The target, a bacterial cupin type-2 domain-containing protein: MNLKDYGKDPLTINIEDATLQNENFRTTLWTGDFFQVTLMSIPVGGDIGLEIHKDTDQFLRLEQGKGKVQMGDSEDNLSYEKEVGADDVVIVPSGKYHNITNIGDEPMKVYSIYAPPHHPNDTVHETQEDAIEDEGHEL

The starting design, an 81-residue minibinder: SAEAAERDREDRIIFPAVVRLGRVYLRVALRHSGGDLEKVRARLYKFYRRYYRRFRRNPELSERFEALYAALLRAAEEALQ

The predicted pose of the binder on its target:
């Protein structure tokens, strides 16, 4: 399919196919008023990046790869730690520091749902550098 | 232990990516610095904090990570002279 932000239109897709097709570090797929769907591709040894979201819960599901999930109440103490693979779900409550690292041998393909939306609609980060650049711009 | 051996394997997969990310953090920090070295140092410290504990169980990689961070700080200073 053509990967772009289809919010707020009706959409029917195979989410596994869309997630596996995505080659960008982050692509917003559907941004509405109440939730947002994004797609991510994380290179081997890479990560999503340590984050905290005080105003949104996040649902993530791996469609491919092997990840290490870390969460905690401070960025220096990520005591929650789990390994995840394809079909596993990660639920990140608002207010938790979290990261997922690709500890496998292929790209980690993930889709996520933010409720409410977190990224601007039509956000595309071809690489993690683009995401870090947006983070630095907000400084 | 089997758990320790798996963590060492993971570290060897992760370390090359962390080196590349360190260089990305420096490049981005310099672009947004406005010539302010302390802003660059602050952004490099975010990189340091995200990764320094990851290698603590591997003395070789921990030493190499500290050397990487020191080199990034030196490169920042040189770029803004």
């Amino acid at each position: 399919m053509n990967l772009k932000d289809y919010g707020k239109d009706p959409l029917t897709i195979n989410i596994e196919d869309a997630t596996l097709q995505n080659e960008n570090f982050r692509t917003t797929l559907w941004t509405g008023d109440f939730f947002q769907v994004t797609l991510m591709s994380i290179p081997v040894g890479g990560d999503i990046g340590l984050e905290i979201h005080k105003d949104t819960d996040q649902f993530l599901r791996l469609e491919q790869g092997k990840g290490k999930v870390q969460m905690g109440d401070s960025e220096d103490n990520l005591s929650y730690e789990k390994e995840v693979g394809a079909d596993d779900v990660v639920i990140v409550p608002s207010g938790k520091y979290h990261n997922i690292t690709n500890i496998g041998d292929e790209p980690m393909k993930v889709y996520s749902i933010y409720a409410p939306p977190h990224h601007p609609n039509d956000t595309v980060h071809e690489t993690q550098e683009d995401a870090i650049e947006d983070e630095g711009h907000e400084l | 232990s089997a758990e320790a051996a798996e963590r060492d394997r993971e570290d060897r997969i992760i370390f090359p990516a962390v080196v590349r990310l360190g260089r990305v953090y420096l490049r981005v920090a310099l672009r947004h610095s406005g010539g302010d070295l302390e802003k660059v140092r602050a952004r490099l410290y975010k990189f340091y904090r995200r990764y320094y504990r990851r290698f603590r169980r591997n003395p070789e990689l921990s030493e190499r990570f500290e050397a990487l961070y020191a080199a990034l700080l030196r490169a920042a200073e040189e770029a803004l002279q």

The site on the target comprised a helical stretch from Q128 to H137, where I132 lay among glutamates, loops spanning V44 to E51 and E75 to L78, and strands bearing Q70, N99 and T101. The binder approached it with helices 1 and 2. All structures and binding outcomes described here were computed, not measured. Each variant changed the binder and was compared with the parent, the best design up to that point.

The first change, V28K, replaced a helix 1 valine that rested against target I132 and E133. The variant ranked worse than the starting design and could not be placed reliably on the target. Lysine probably suited the nonpolar contact with I132 poorly, despite the acidic residues nearby.

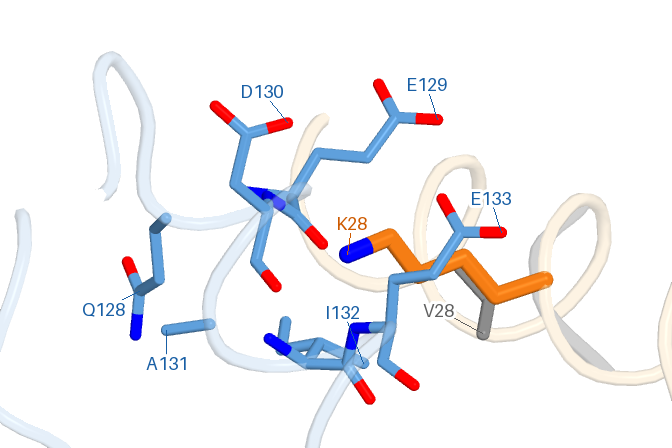
V28K laid onto the parent's pose, with the old side chain in gray, the new one in orange and target residues Q128 to E133 in blue. Dashes in these pictures mark polar contacts in a single prediction; the text goes by what most predictions agree on, which may be fewer bonds.

R53Y/R54K altered helix 2, where R53 hydrogen-bonded to the backbone of target D76 and R54 to target T101. The pair was predicted to stabilize the complex greatly, and this variant became the parent. Y53 lay against target L50, Q70 and L78 and hydrogen-bonded to N99, while K54 kept the bond to T101 and added a salt bridge to target D47. Either change could have contributed.

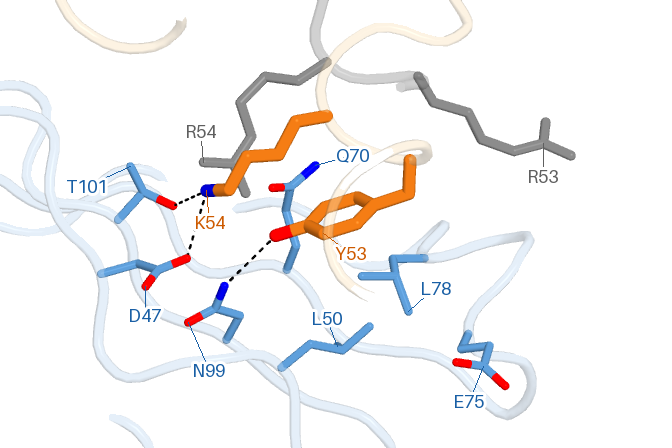
R53Y/R54K among target D47, L50, Q70, L78, N99 and T101.

In helix 1, I14P replaced an isoleucine touching target T101. This variant ranked far worse. The proline met target G45 instead, and neighboring contacts rearranged. Proline lacks the amide hydrogen needed for helical hydrogen bonding, so it probably distorted the helix.

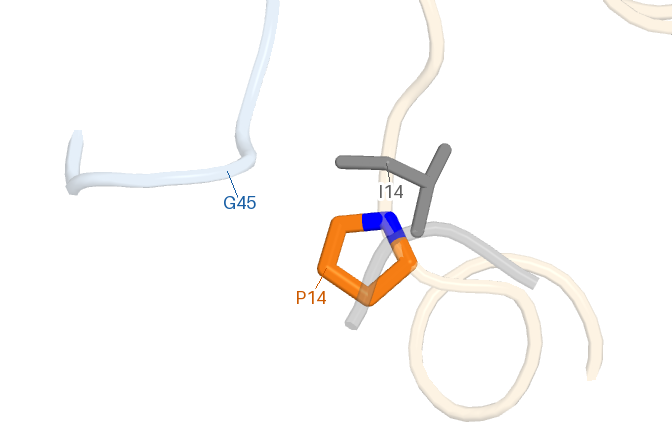
I14P near target G45, with the parent laid onto the variant's pose.

A17L/R31L changed an alanine adjoining target G45 and an arginine that formed salt bridges with target E129 and E133. The ranking hardly moved, and the parent was kept. L17 still touched G45, whereas L31 had no steady partner. The salt bridges seemed dispensable, unless gains elsewhere offset their loss.

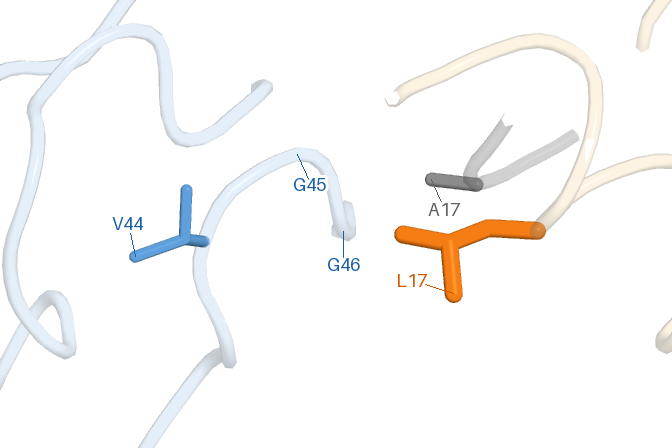
A17L beside target V44, G45 and G46.

Y25R substituted arginine for a helix 1 tyrosine lying on target I132. It was expected to reduce affinity sharply. The arginine still reached I132, but the binder shifted and lost contacts with target V44 and Q128. A charged group was probably a poor cover for this hydrophobic surface.

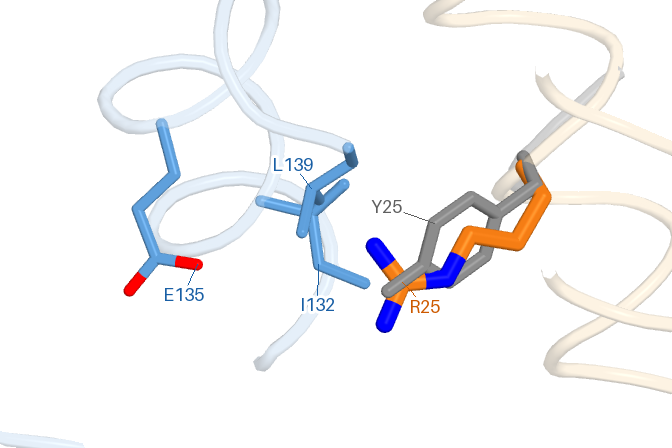
Y25R with target I132, E135 and L139.

L21F/R56L combined a change in helix 1, where L21 touched target Q128, with one in a loop, where R56 hydrogen-bonded to target N77 and the backbone of D76. The combination ranked worse. F21 spread across target Q128, E129 and I132, while L56 only grazed D76. This variant alone could not separate the effect of added bulk from that of lost hydrogen bonds.

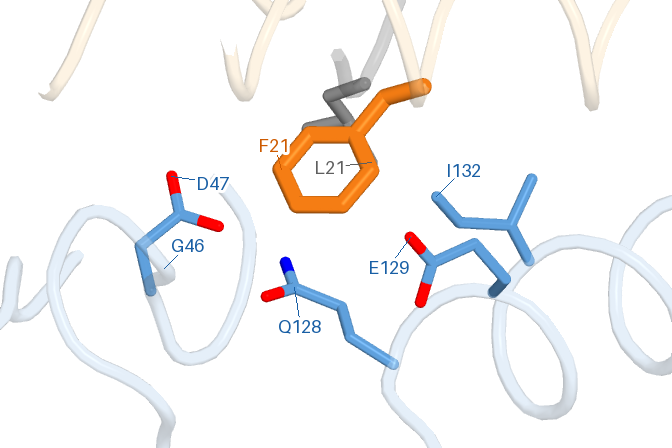
The L21F change of L21F/R56L, with target Q128, E129 and I132.

V28R replaced the valine that, in this parent, sat among target E129, I132 and E133. Strong destabilization of the complex was predicted, and no dependable pose emerged. Together with V28K, this suggested that a long, charged side chain could not stand in for a compact, nonpolar one here.

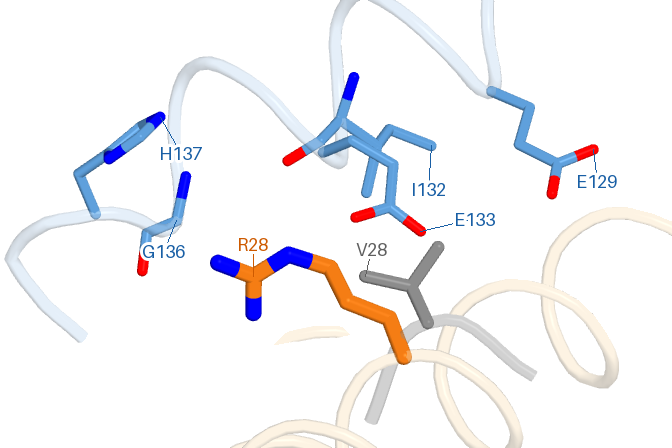
V28R with target E129, I132, E133 and G136.

In E6W/Y25V, the original helix 1 residues supplied a salt bridge to target K68 and a contact with target I132, respectively. The variant ranked level with the parent and was not carried forward. W6 leaned on target K68 and I103, and V25 maintained contact with I132. Position 25 may therefore have needed nonpolar character more than a ring, although the tryptophan could have masked a loss.

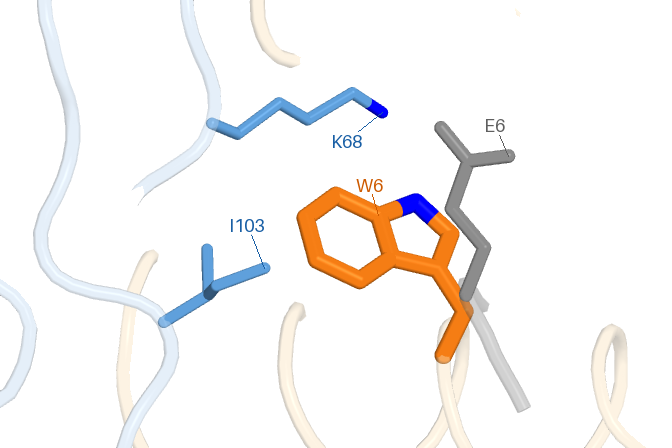
E6W beside target K68 and I103.

I13S shortened a helix 1 side chain that touched target V44. The change was expected to reduce affinity. Serine made no lasting contact, probably because it was too small and polar to pair with the valine.

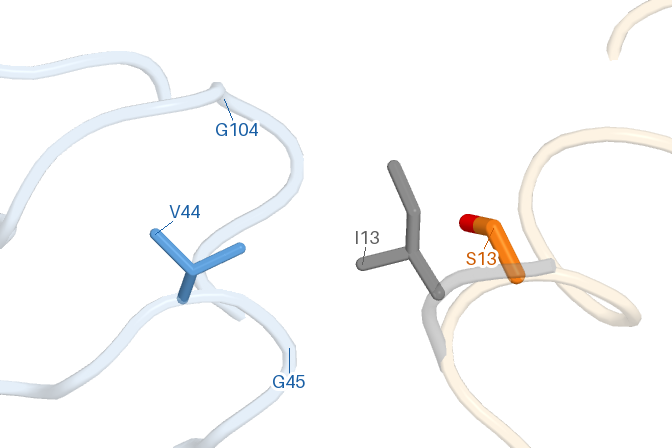
I13S near target V44, G45 and G104.

L21Q put an amide in place of the leucine next to target Q128. Predicted affinity was essentially unchanged, so the leucine stayed. Q21 hydrogen-bonded to Q128, apparently an even trade for the nonpolar contact.

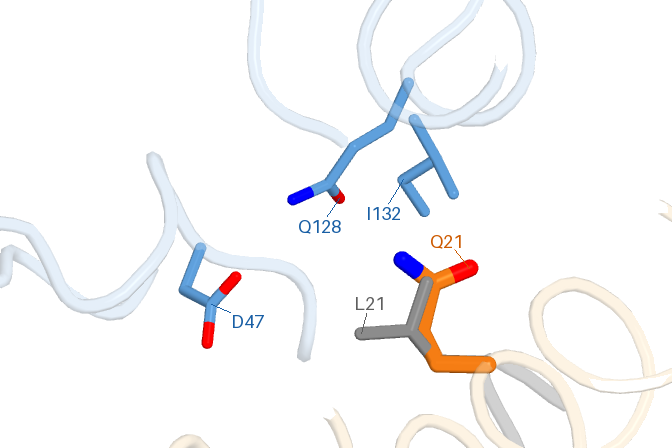
L21Q with target D47, Q128 and I132.

The same leucine beside target Q128 was then changed in the single variant L21F, which ranked worse. The ring again extended to target E129 and I132, while binder A17 lost touch with target G45 and binder R27 switched its salt bridge from E129 to E133. Phenylalanine was thus unfavorable even without R56L, perhaps because its bulk disturbed the seating of helix 1.

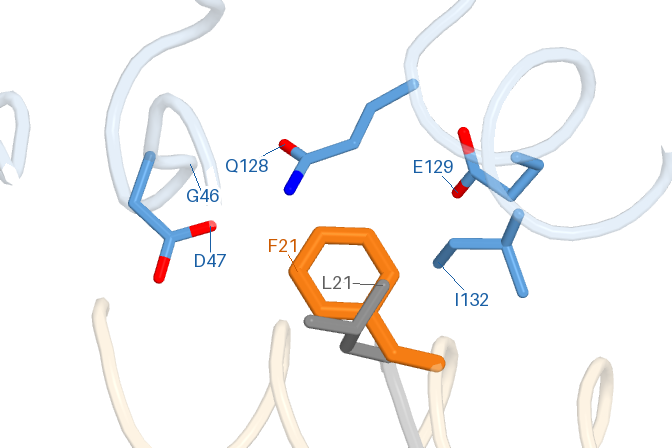
L21F alone, with target G46, D47, Q128, E129 and I132.

A17N gave a polar side chain to the position where alanine touched target G45. This change was expected to enhance affinity and was incorporated into the parent. N17 preserved the contact and hydrogen-bonded to the backbone of G45. Glycine leaves its backbone accessible, and an amide could probably exploit this in a way that the earlier leucine could not.

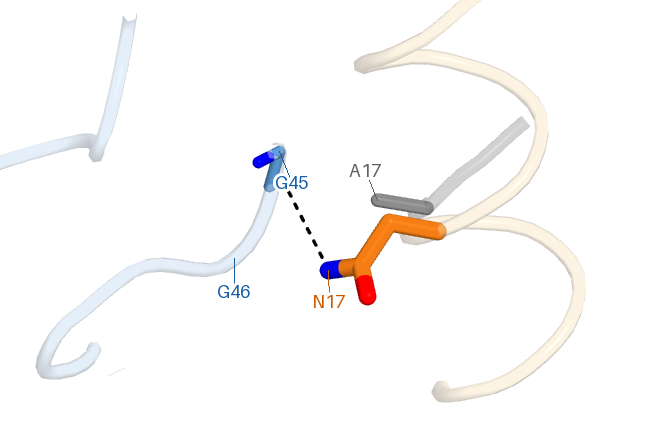
A17N beside target G45 and G46.

With L21Y, tyrosine replaced the leucine resting on target Q128. The variant ranked far below its parent. Y21 hydrogen-bonded to Q128 and reached target E129 and I132, but binder N17 no longer nestled against target G45, nor binder V28 against I132. As with phenylalanine, the ring seemed to gain contacts at its neighbors' expense.

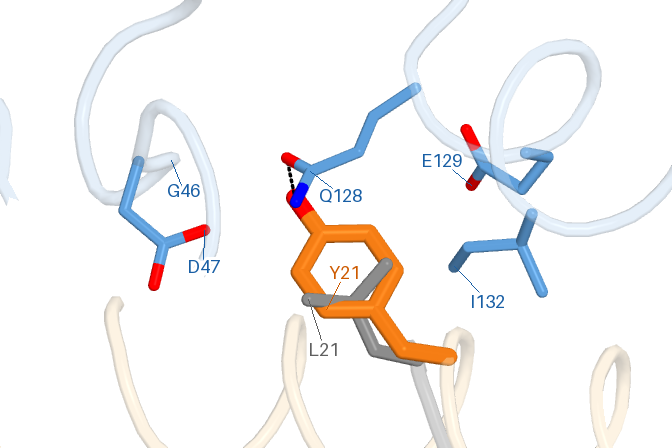
L21Y with target G46, D47, Q128, E129 and I132.

Y53L removed the helix 2 ring that lay against target L50, Q70 and L78 and hydrogen-bonded to Q70 and N99. It was predicted to destabilize the complex severely. Leucine touched only target D76. Because binder K54 was still present, the result supported a major role for the tyrosine, likely through both its broad surface and its hydroxyl.

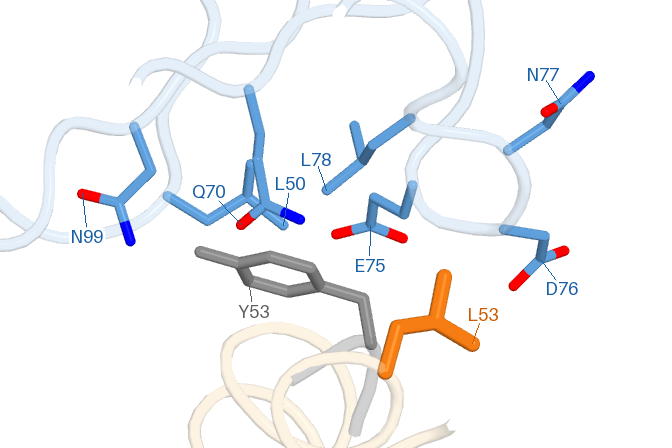
Y53L among target L50, Q70, D76, L78 and N99.

Earlier in helix 2, R43F replaced an arginine that touched target E135 and L139 and hydrogen-bonded to the backbones of I132 and E135. The variant ranked better and became the parent. F43 settled against target I132, E135, G136 and L139. Covering this largely nonpolar patch apparently outweighed the lost hydrogen bonds.

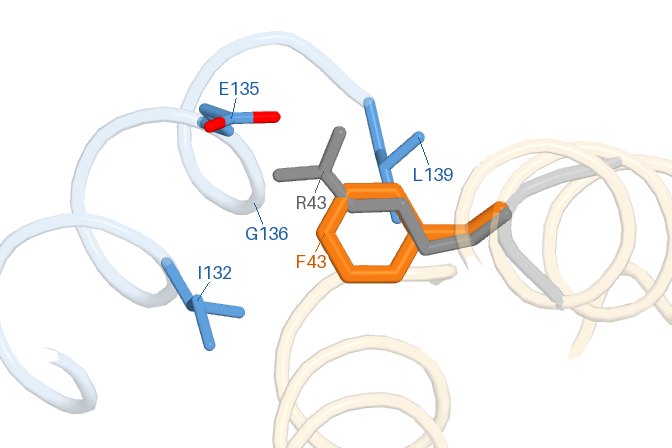
R43F with target I132, E135, G136 and L139.

Y51E changed a helix 2 tyrosine that touched and hydrogen-bonded to target D47. Little effect on stability was predicted, and the parent was retained. E51 sat close to the like charge of D47, and binder K54 lost its bond to target T101. The contacts did not explain why this was tolerated.

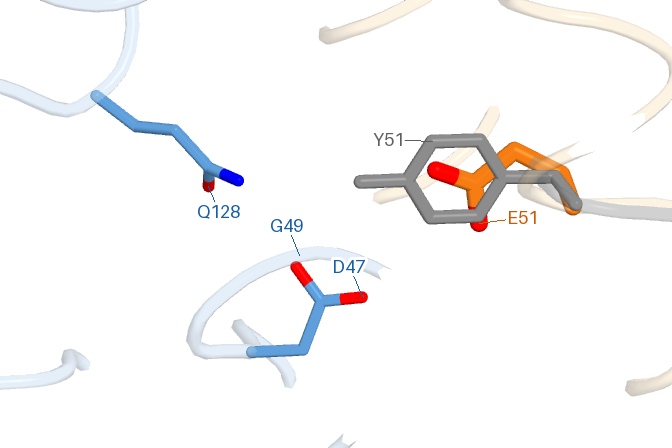
Y51E near target D47, G49 and Q128.

R56Y exchanged the loop arginine that hydrogen-bonded to the backbone of target D76. Variant and parent ranked about equally, so arginine remained. The tyrosine rested against D76, suggesting that the hydrogen bond was replaceable.

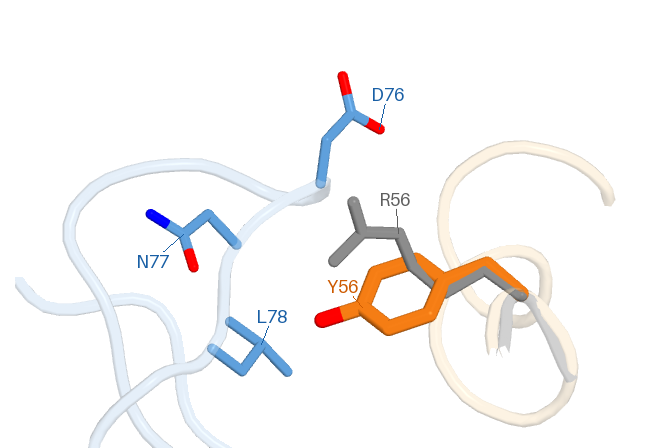
R56Y beside target D76, N77 and L78.

F43D placed aspartate where phenylalanine had covered target I132, E135, G136 and L139. Lower affinity was predicted. D43 held no consistent contact, probably because a short, acidic side chain could not cover the patch and was repelled by E135.

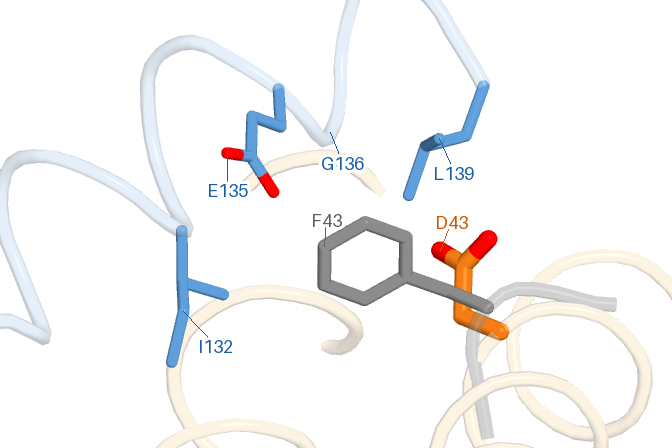
F43D with target I132, E135, G136 and L139.

The best design overall carried A17N/R43F/R53Y/R54K and ranked far better than the start, with a confidently predicted interface. Its sequence was: SAEAAERDREDRIIFPNVVRLGRVYLRVALRHSGGDLEKVRAFLYKFYRRYYYKFRRNPELSERFEALYAALLRAAEEALQ

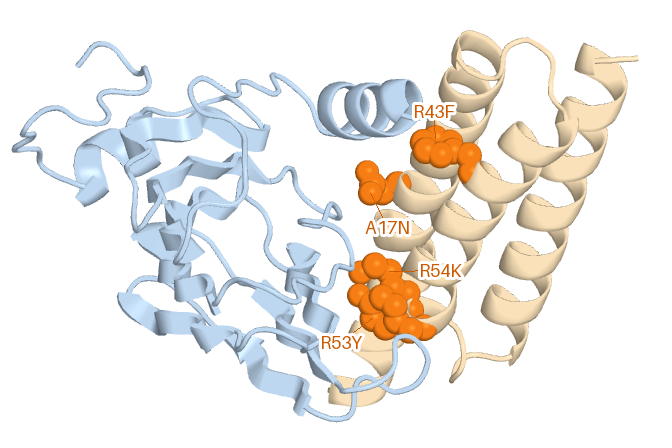
The final complex, with the target in pale blue, the binder in pale orange and side chains differing from the start as orange spheres.

Against this target, the predictions favored aromatic anchors on binder helix 2: tyrosine at 53, combining nonpolar contact with hydrogen bonds, and phenylalanine at 43, covering the patch around target I132 and L139. Lysine at 54 paired with target D47, although its effect was never isolated. On helix 1, they favored asparagine at 17 to bond with the target backbone, isoleucine at 13, an uncharged, largely hydrophobic residue at 25 and a compact valine at 28. Binder position 21 accepted leucine or glutamine, and positions 51 and 56 showed some latitude. The choices to avoid, according to the predictions, were proline at 14, aromatic rings at 21, positive charges at 25 or 28, serine at 13, aspartate at 43 and leucine at 53.